The starting design was a minibinder of 87 residues that laid its first helix across a largely hydrophobic, helical surface of serine acetyltransferase from Eubacteriales.

Target sequence: MLSKLKRDYVVNNKGKRVLLIMLIYRLGNKVYYSKYPFLLKKTILSLLNIANKLFIFYPLNIELPFSCKIGAGFRIVHQHGIVLNGGVEIGENCTIHHQVTIGINEFSVEKRAAKVGNNVYIGCGAKIIGNVKIEDGVKIGANAVVVKDLLKGTTAICRQEIING

Starting binder sequence: HRRRRRRIIMKIMKLILIQIVYLAIAVQIIDEFEEEIEEFYEENGGDEEAYEEFYNERMRRALRKLKPIFKKMLRTFKEMIRTLREL

The two are predicted to dock like this:
């Protein structure tokens, strides 16, 4: 837990807001997957859920469930409007911008969340929806909508059309 | 009244943050203990007596580290209760 938090702190340029977000998440994540006795686990998670609401959800509109599995070195460029489904998995050294949603496809039978590899860059406003695999080194451009698997090292973009006056 | 209530609320929020920090330290101590025990078991699981002695020794080290943290958490909790009574 602490080693991951130190890497998070460094990659976020020692930002205190991101440190608070990641402290609460990593502590909640460790306890969520722990083998602590039920009563202790529930008590700790209840306290952390209150802290999450007070310092993260209400002030920042960030939804980062404790059940998410996120590797070390998670860089959050702007700390607002990020929404992750509880089943999301993200590898090491990933970067995420603001107004990003990683959610499930509510119309699918399997309702699985995305699995994101290592060294993935997620531009602001990107929407990653459904049971998709995003391999290592993928870059997702601003406002891109990702609903299909992305192979290692590829780039997904939102195409623009420029019309002269 | 509004300024006083706001100051009390802000103090309570700071105490919650301090409590979270102490909790994180405690969980890290427990995590390090569990990792050491798991690694020793993987290497020496066939020697039950050696494992039990290692476990007990590391448990004592972990408890020695945890005791001052629990004292600080209790002190912080008492301050939280006293601060809440001012509302």
């Amino acid at each position: 837990m602490l080693s991951k938090l130190k890497r998070d702190y460094v990659v976020n340029n020692k930002g205190k807001r991101v440190l608070l977000i990641m402290l609460i998440y990593r502590l909640g994540n460790k306890v969520y997957y722990s083998k602590y006795p039920f009563l202790l686990k529930k008590t700790i998670l209840s306290l952390l859920n209150i802290a999450n609401k007070l310092f993260i959800f209400y002030p920042l509109n960030i939804e980062l469930p404790f059940s998410c599995k996120i590797g070390a070195g998670f860089r959050i460029v702007h700390q607002h409007g990020i929404v992750l489904n509880g089943g999301v998995e993200i590898g090491e050294n990933c970067t995420i911008h603001h107004q990003v949603t990683i959610g499930i496809n509510e119309f699918s039978v399997e309702k699985r969340a995305a699995k994101v590899g290592n060294n993935v860059y997620i531009g602001c406003g990107a929407k990653i929806i459904g049971n998709v695999k995003i391999e290592d080194g993928v870059k997702i451009g601003a406002n891109a909508v990702v609903v299909k698997d992305l192979l290692k090292g590829t780039t997904a973009i939102c195409r623009q059309e420029i019309i002269n006056g | 009244h509004r300024r006083r209530r706001r100051r009390i609320i802000m103090k309570i929020m700071k105490l919650i943050l301090i409590q979270i920090v102490y909790l994180a330290i405690a969980v890290q101590i427990i995590d390090e203990f569990e990792e050491e025990i798991e690694e020793f078991y993987e290497e020496n699981g066939g020697d039950e007596e050696a494992y039990e002695e290692f476990y007990n020794e590391r448990m004592r080290r972990a408890l020695r580290k945890l005791k001052p943290i629990f004292k600080k958490m209790l002190r912080t909790f008492k301050e939280m209760i006293r601060t809440l009574r001012e509302l």

Binder M13, I16 and L17 gathered around target F55, with L17 also reaching target L20. In the middle, binder I20 rested on target L23, I24 and A51, and binder L23 on target L27 and L48. Farther along, binder V27 met target L27 and K30, and binder I30 met target Y36. Binder Q28 hydrogen-bonded to the backbone of target L2, while binder D31 formed a salt bridge with target K30. All structures and outcomes described here were computed, and none has been tested experimentally. Each design was made from, and compared with, the best so far, called the incumbent.

The binder was first modified through L17I, A24K and Q28L, and its predicted affinity fell sharply. No reliable pose emerged. Leucine could not keep the side-chain hydrogen bond of binder Q28, and lysine put a long, charged chain where alanine had grazed target M1, L23 and L27. Either may have hurt, as may the branching at position 17.

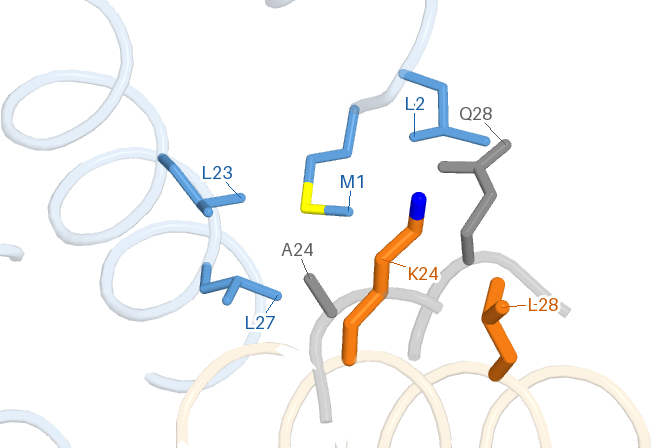
A24K and Q28L near target M1, L2, L23 and L27, with old side chains gray, new ones orange and target residues blue. Only one of the repeated predictions is pictured each time, with dashes for its possible hydrogen bonds; a bond that most other predictions lack is treated as absent in the text.

Under L23I and I81K, predicted affinity moved upward, and this design became the incumbent. Binder I23 kept target L27 and L48 and added I44 and L47, while binder I16 gained target A51 and binder A24 settled against target L27. Position 81, on the second helix, had no lasting contact before or after, so the fit of isoleucine seemed the likelier cause, although neither mutation was tested alone.

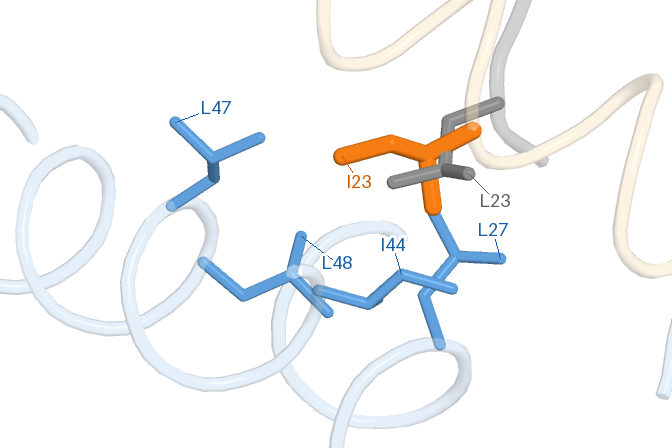
L23I among target L27, I44, L47 and L48.

Set against that incumbent, the Q28E and D31E variant was predicted to bind tighter, and both mutations were kept. Binder Q28 had by then only rested on target L2; E28 recovered the backbone hydrogen bond and also touched target M1. Binder E31 retained the salt bridge to target K30 and hydrogen-bonded to the backbone of M1. Glutamate's extra methylene plausibly let it span partners that aspartate could not.

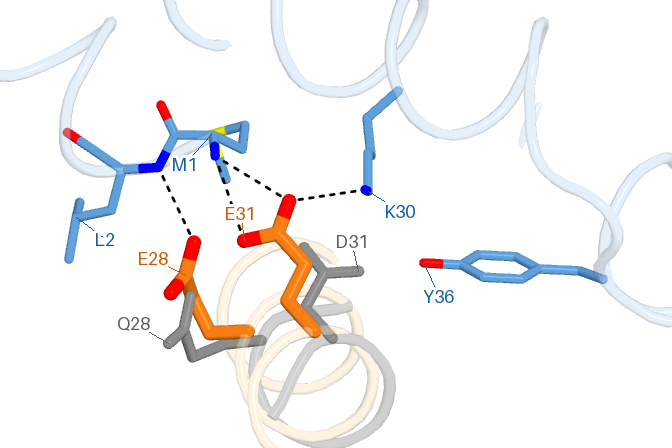
D31E and Q28E beside target M1, L2, K30 and Y36.

The combination of I16N, I23L and I30Y was strongly unfavorable for predicted binding. Binder N16 lost target F55 and binder L23 lost target L47, though Y30 still met target Y36. Binder L17 also came away from target L20 and F55, and binder I20 from target I24. A polar residue at 16 may have loosened that whole end of the interface.

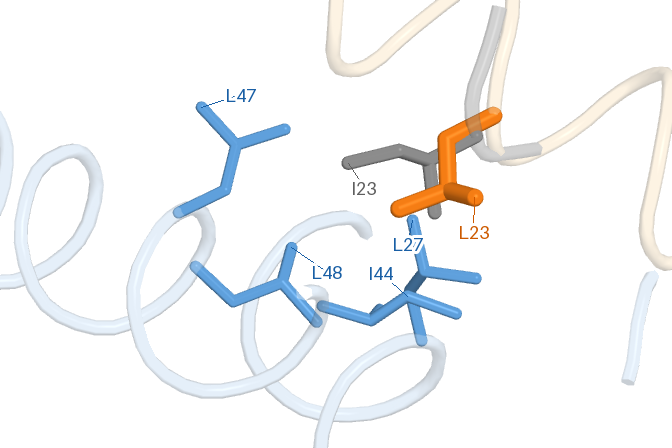
I23L against target L27, I44, L47 and L48.

With the binder altered through I23V, E31F and E34A, its computed affinity dropped steeply. The design could not be placed with confidence. Phenylalanine could supply neither the salt bridge nor the hydrogen bond of binder E31, and valine offered less surface at 23. Binder E34 had only brushed target K30 and Y36.

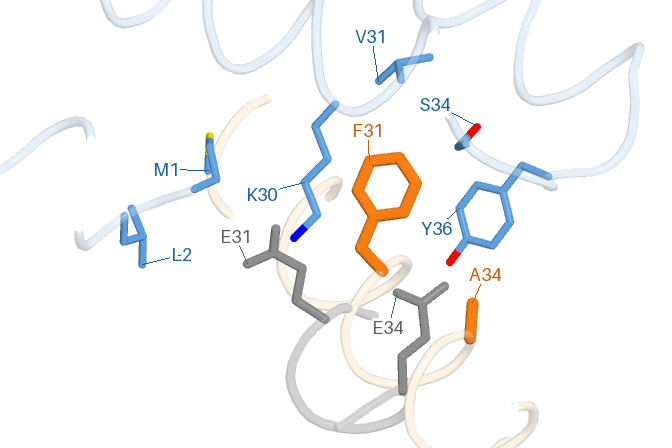
E31F and E34A near target M1, K30, S34 and Y36.

Under I23F and I30M, modelled affinity moved far downward. Where isoleucine had nestled among target L27, I44, L47 and L48, phenylalanine merely skimmed L27, and binder M30 scarcely reached target Y36. Other contacts lapsed too, including that of binder F70, on the second helix, with target L40. The ring was perhaps too bulky to let the helix seat.

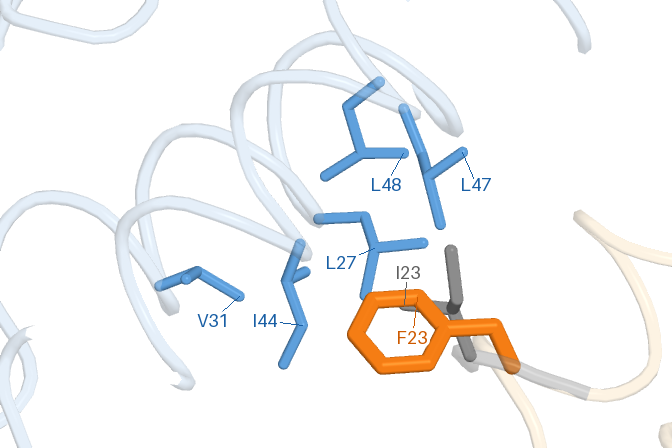
I23F with target L27, V31, I44, L47 and L48.

Compared with the incumbent, the I20K and E28M variant was expected to bind far more weakly. It had no dependable pose. Lysine would have carried a charge into the nonpolar patch of target L23, I24 and A51, probably at a high cost in lost hydration, while methionine lacked the carboxylate that had bonded to the backbone of target L2.

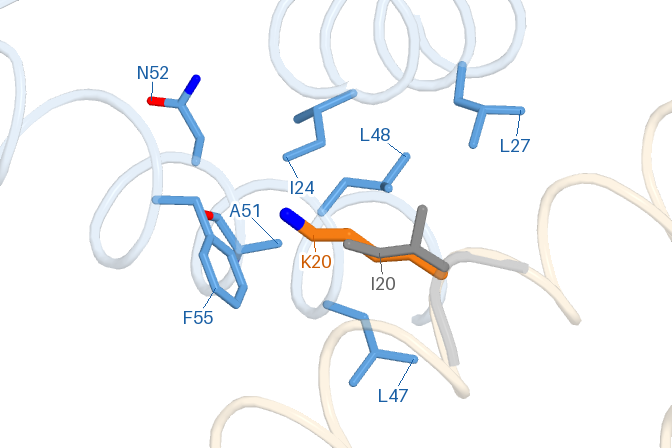
I20K laid onto the earlier design's pose, near target I24, L27, L48 and A51.

For predicted binding, A24I with E31M was highly unfavorable. The binder adopted a different pose: its residue 24 moved from target L27 to V31, and its residue 31 left target M1 and K30 for Y36. Alanine's small size may have allowed a close approach, but the loss of the polar anchor at 31 could equally have caused the shift.

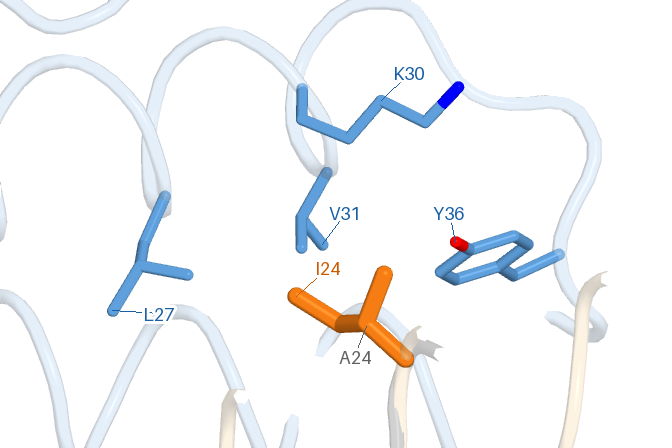
A24I near target L27, K30, V31 and Y36, with the old binder laid onto the new pose.

The binder was next changed through I16V and E31Q, and its predicted affinity held about steady, leaving the incumbent in place. Binder V16 kept target A51 and F55 and added L54, whereas binder Q31 made only glancing contact with target M1 and K30. A gain may have offset a loss, or neither mattered much.

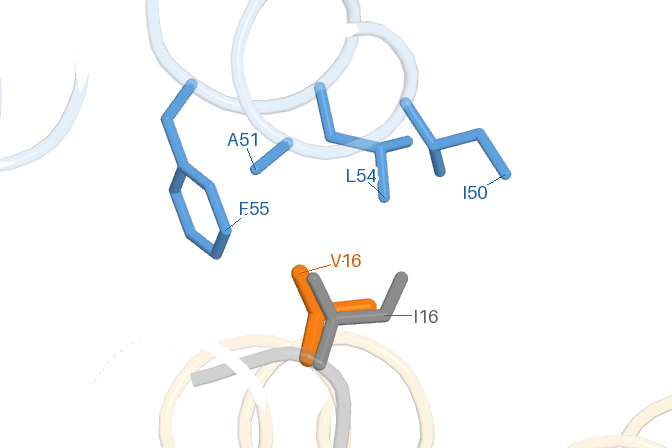
I16V beside target I50, A51, L54 and F55.

Under L17Y, V27I and E34S, expected affinity declined greatly, and no trustworthy pose was found. Binder L17 had fitted against target L20 and F55, and binder V27 against target L27. Enlarging either might have crowded the interface, but their effects could not be separated from each other or from the change at 34.

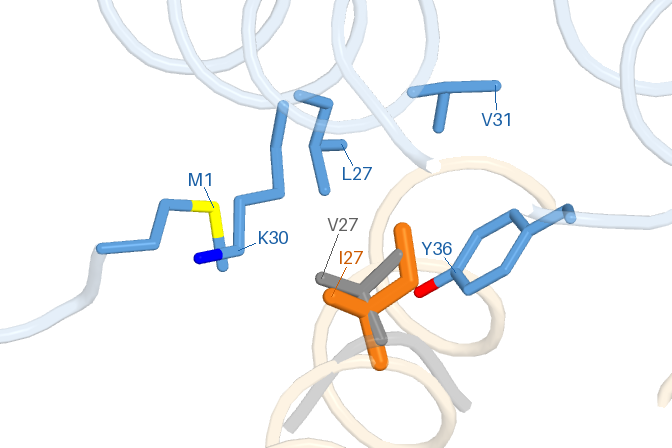
V27I near target M1, L27, K30, V31 and Y36.

Beside the incumbent, the L17M and I20R variant was a much weaker binder by prediction, with no well-defined placement. Methionine preserved the nonpolar character of position 17, whereas arginine would have faced the hydrophobic target residues that binder I20 had covered. Together with the lysine design, this suggested that position 20 tolerated long, charged side chains poorly.

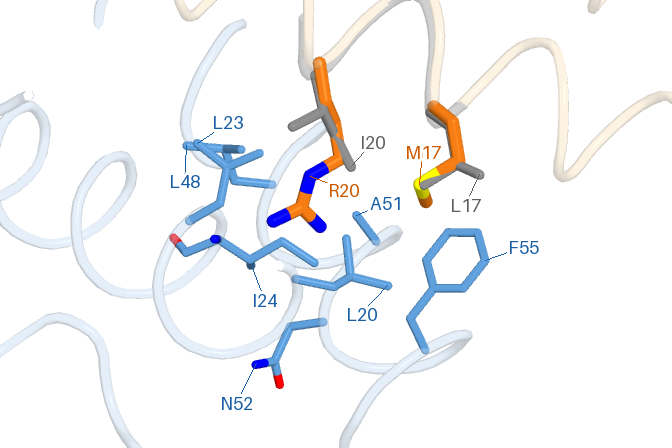
I20R and L17M laid onto the earlier design's pose, near target L20, L23, I24, A51 and F55.

Taken together, I20V, I23L and I30V had no appreciable effect on predicted binding and were not adopted. Binder V20 kept target L23 but traded I24 and A51 for L48. Binder L23 lost target L47, binder F70 lost target L40, and binder V30 stayed on target Y36. The surface seemed to accept these modest aliphatic exchanges, so I23L alone was unlikely to explain the steep decline seen when it accompanied I16N and I30Y.

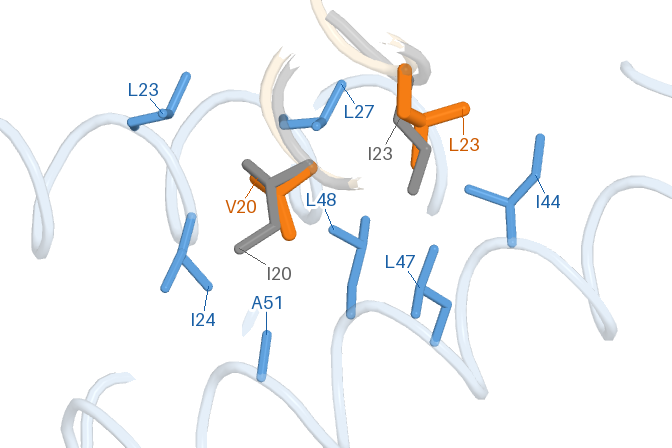
I20V and I23L among target L23, I24, L27, I44, L47, L48 and A51.

When the binder was modified through I16V and E31A, its computed affinity stayed roughly level, and the incumbent stood. Valine again added target L54. Binder A31 made no persistent contact, and binder E28 lost its hydrogen bond to target L2. These polar links thus appeared dispensable, at least with valine at 16.

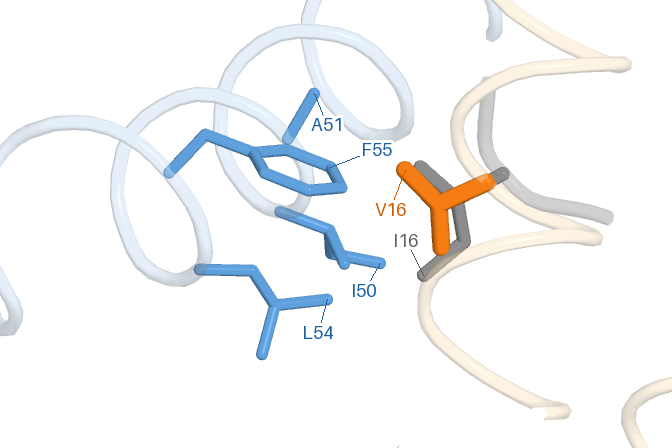
I16V facing target I50, A51, L54 and F55.

Under I16R and E34Q, predicted affinity moved sharply downward, and the pose became uncertain. Binder E34 had been marginal to the interface, while binder I16 had lain against target A51 and F55. A charged guanidinium group on that nonpolar patch was the more probable liability.

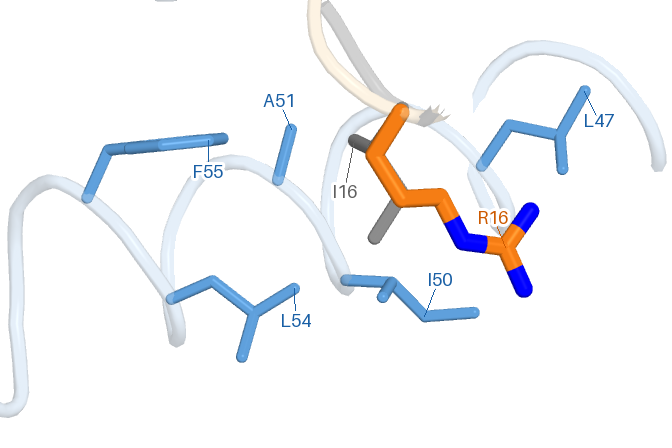
I16R near target L47, I50, A51, L54 and F55.

Relative to the incumbent, the I16Y and E28F variant was modelled as binding much more weakly. Binder Y16 gained target I50 and a hydrogen bond to the backbone of target L47, while binder F28 kept only packing against target L2. In the center, binder I20 lost target I24, and binder I23 lost target L27 and I44. The rings may have won peripheral contacts at the expense of the core.

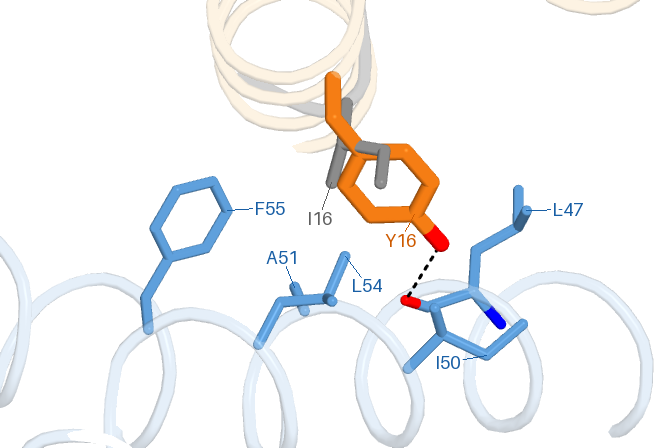
I16Y alongside target L47, I50, A51, L54 and F55.

Pairing I16K with E28Y was very unfavorable for predicted binding and left no credible pose. Lysine, like arginine, brought charge toward target A51 and F55, and tyrosine replaced the glutamate that had engaged target M1 and L2. The result fitted a preference for aliphatic side chains at 16 without isolating it.

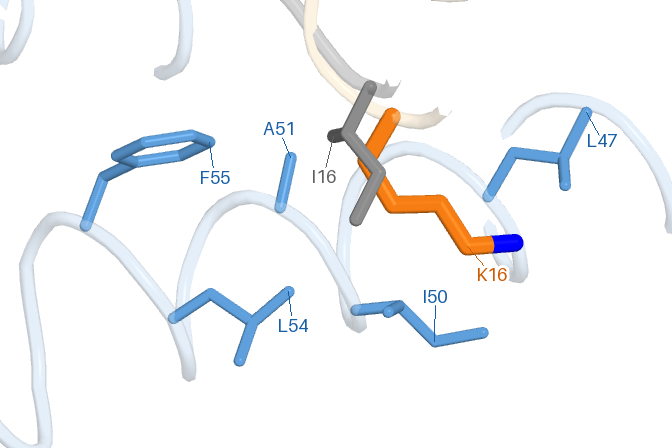
I16K next to target L47, I50, A51, L54 and F55.

The binder was modified through M13K, I20V and I37T, and its predicted affinity rose, making this design the incumbent. Binder K13 lay against target F55 as methionine had, presumably through its aliphatic stem. Binder V20 kept target L23 but gave up I24 and A51, and position 37 had no stable contact in either form. The contacts did not explain the improvement.

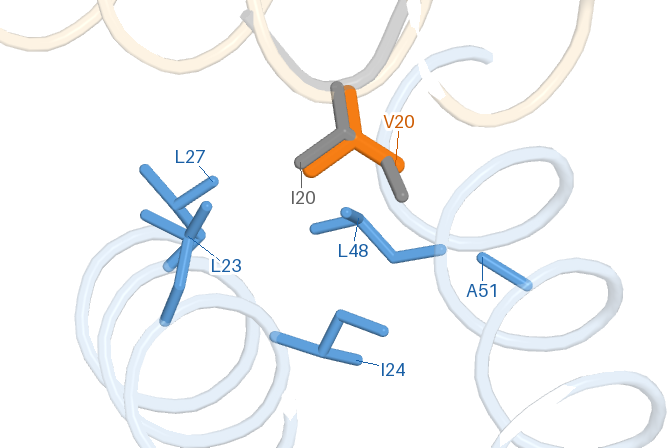
I20V with target L23, I24, L27, L48 and A51.

This last design was the best overall, with a confidently modelled interface and far better predicted binding than the start. It carried M13K, I20V, L23I, Q28E, D31E, I37T and I81K.

Final binder sequence: HRRRRRRIIMKIKKLILIQVVYIAIAVEIIEEFEEETEEFYEENGGDEEAYEEFYNERMRRALRKLKPIFKKMLRTFKEMKRTLREL

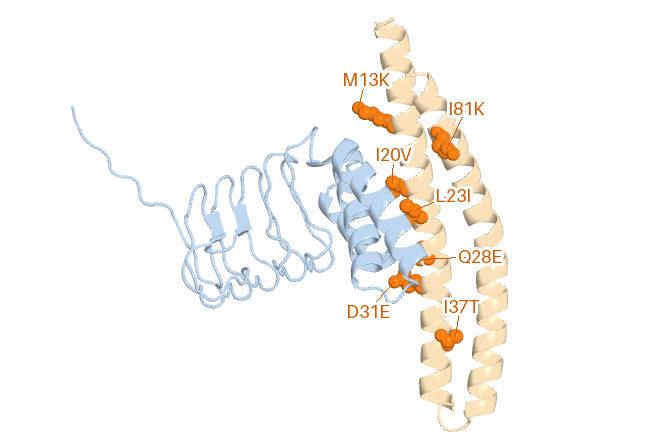
The final complex, with the target pale blue, the binder pale orange and side chains that differ from the start as orange spheres.

For this target, the predictions favored a helix presenting a stripe of compact aliphatic side chains. Isoleucine at binder position 23 formed its center, against target L27, I44, L47 and L48. Isoleucine or valine suited positions 16, 20 and 30, facing target F55, L23 and Y36 respectively. Binder L17, A24 and V27 completed the stripe, with binder F70 reaching target L40 from the second helix. Charge was accepted at the ends: lysine at 13, and glutamates at 28 and 31 toward target M1, L2 and K30, although glutamine or alanine served at 31 alongside V16.

The predictions disfavored designs with polar or charged residues at 16 or 20, larger residues at 24, or aromatic rings introduced along the binding face of the first helix. Because every design changed several residues at once, these preferences were inferences from recurring patterns, and the most consistent was to keep the middle of the interface nonpolar and modest in size.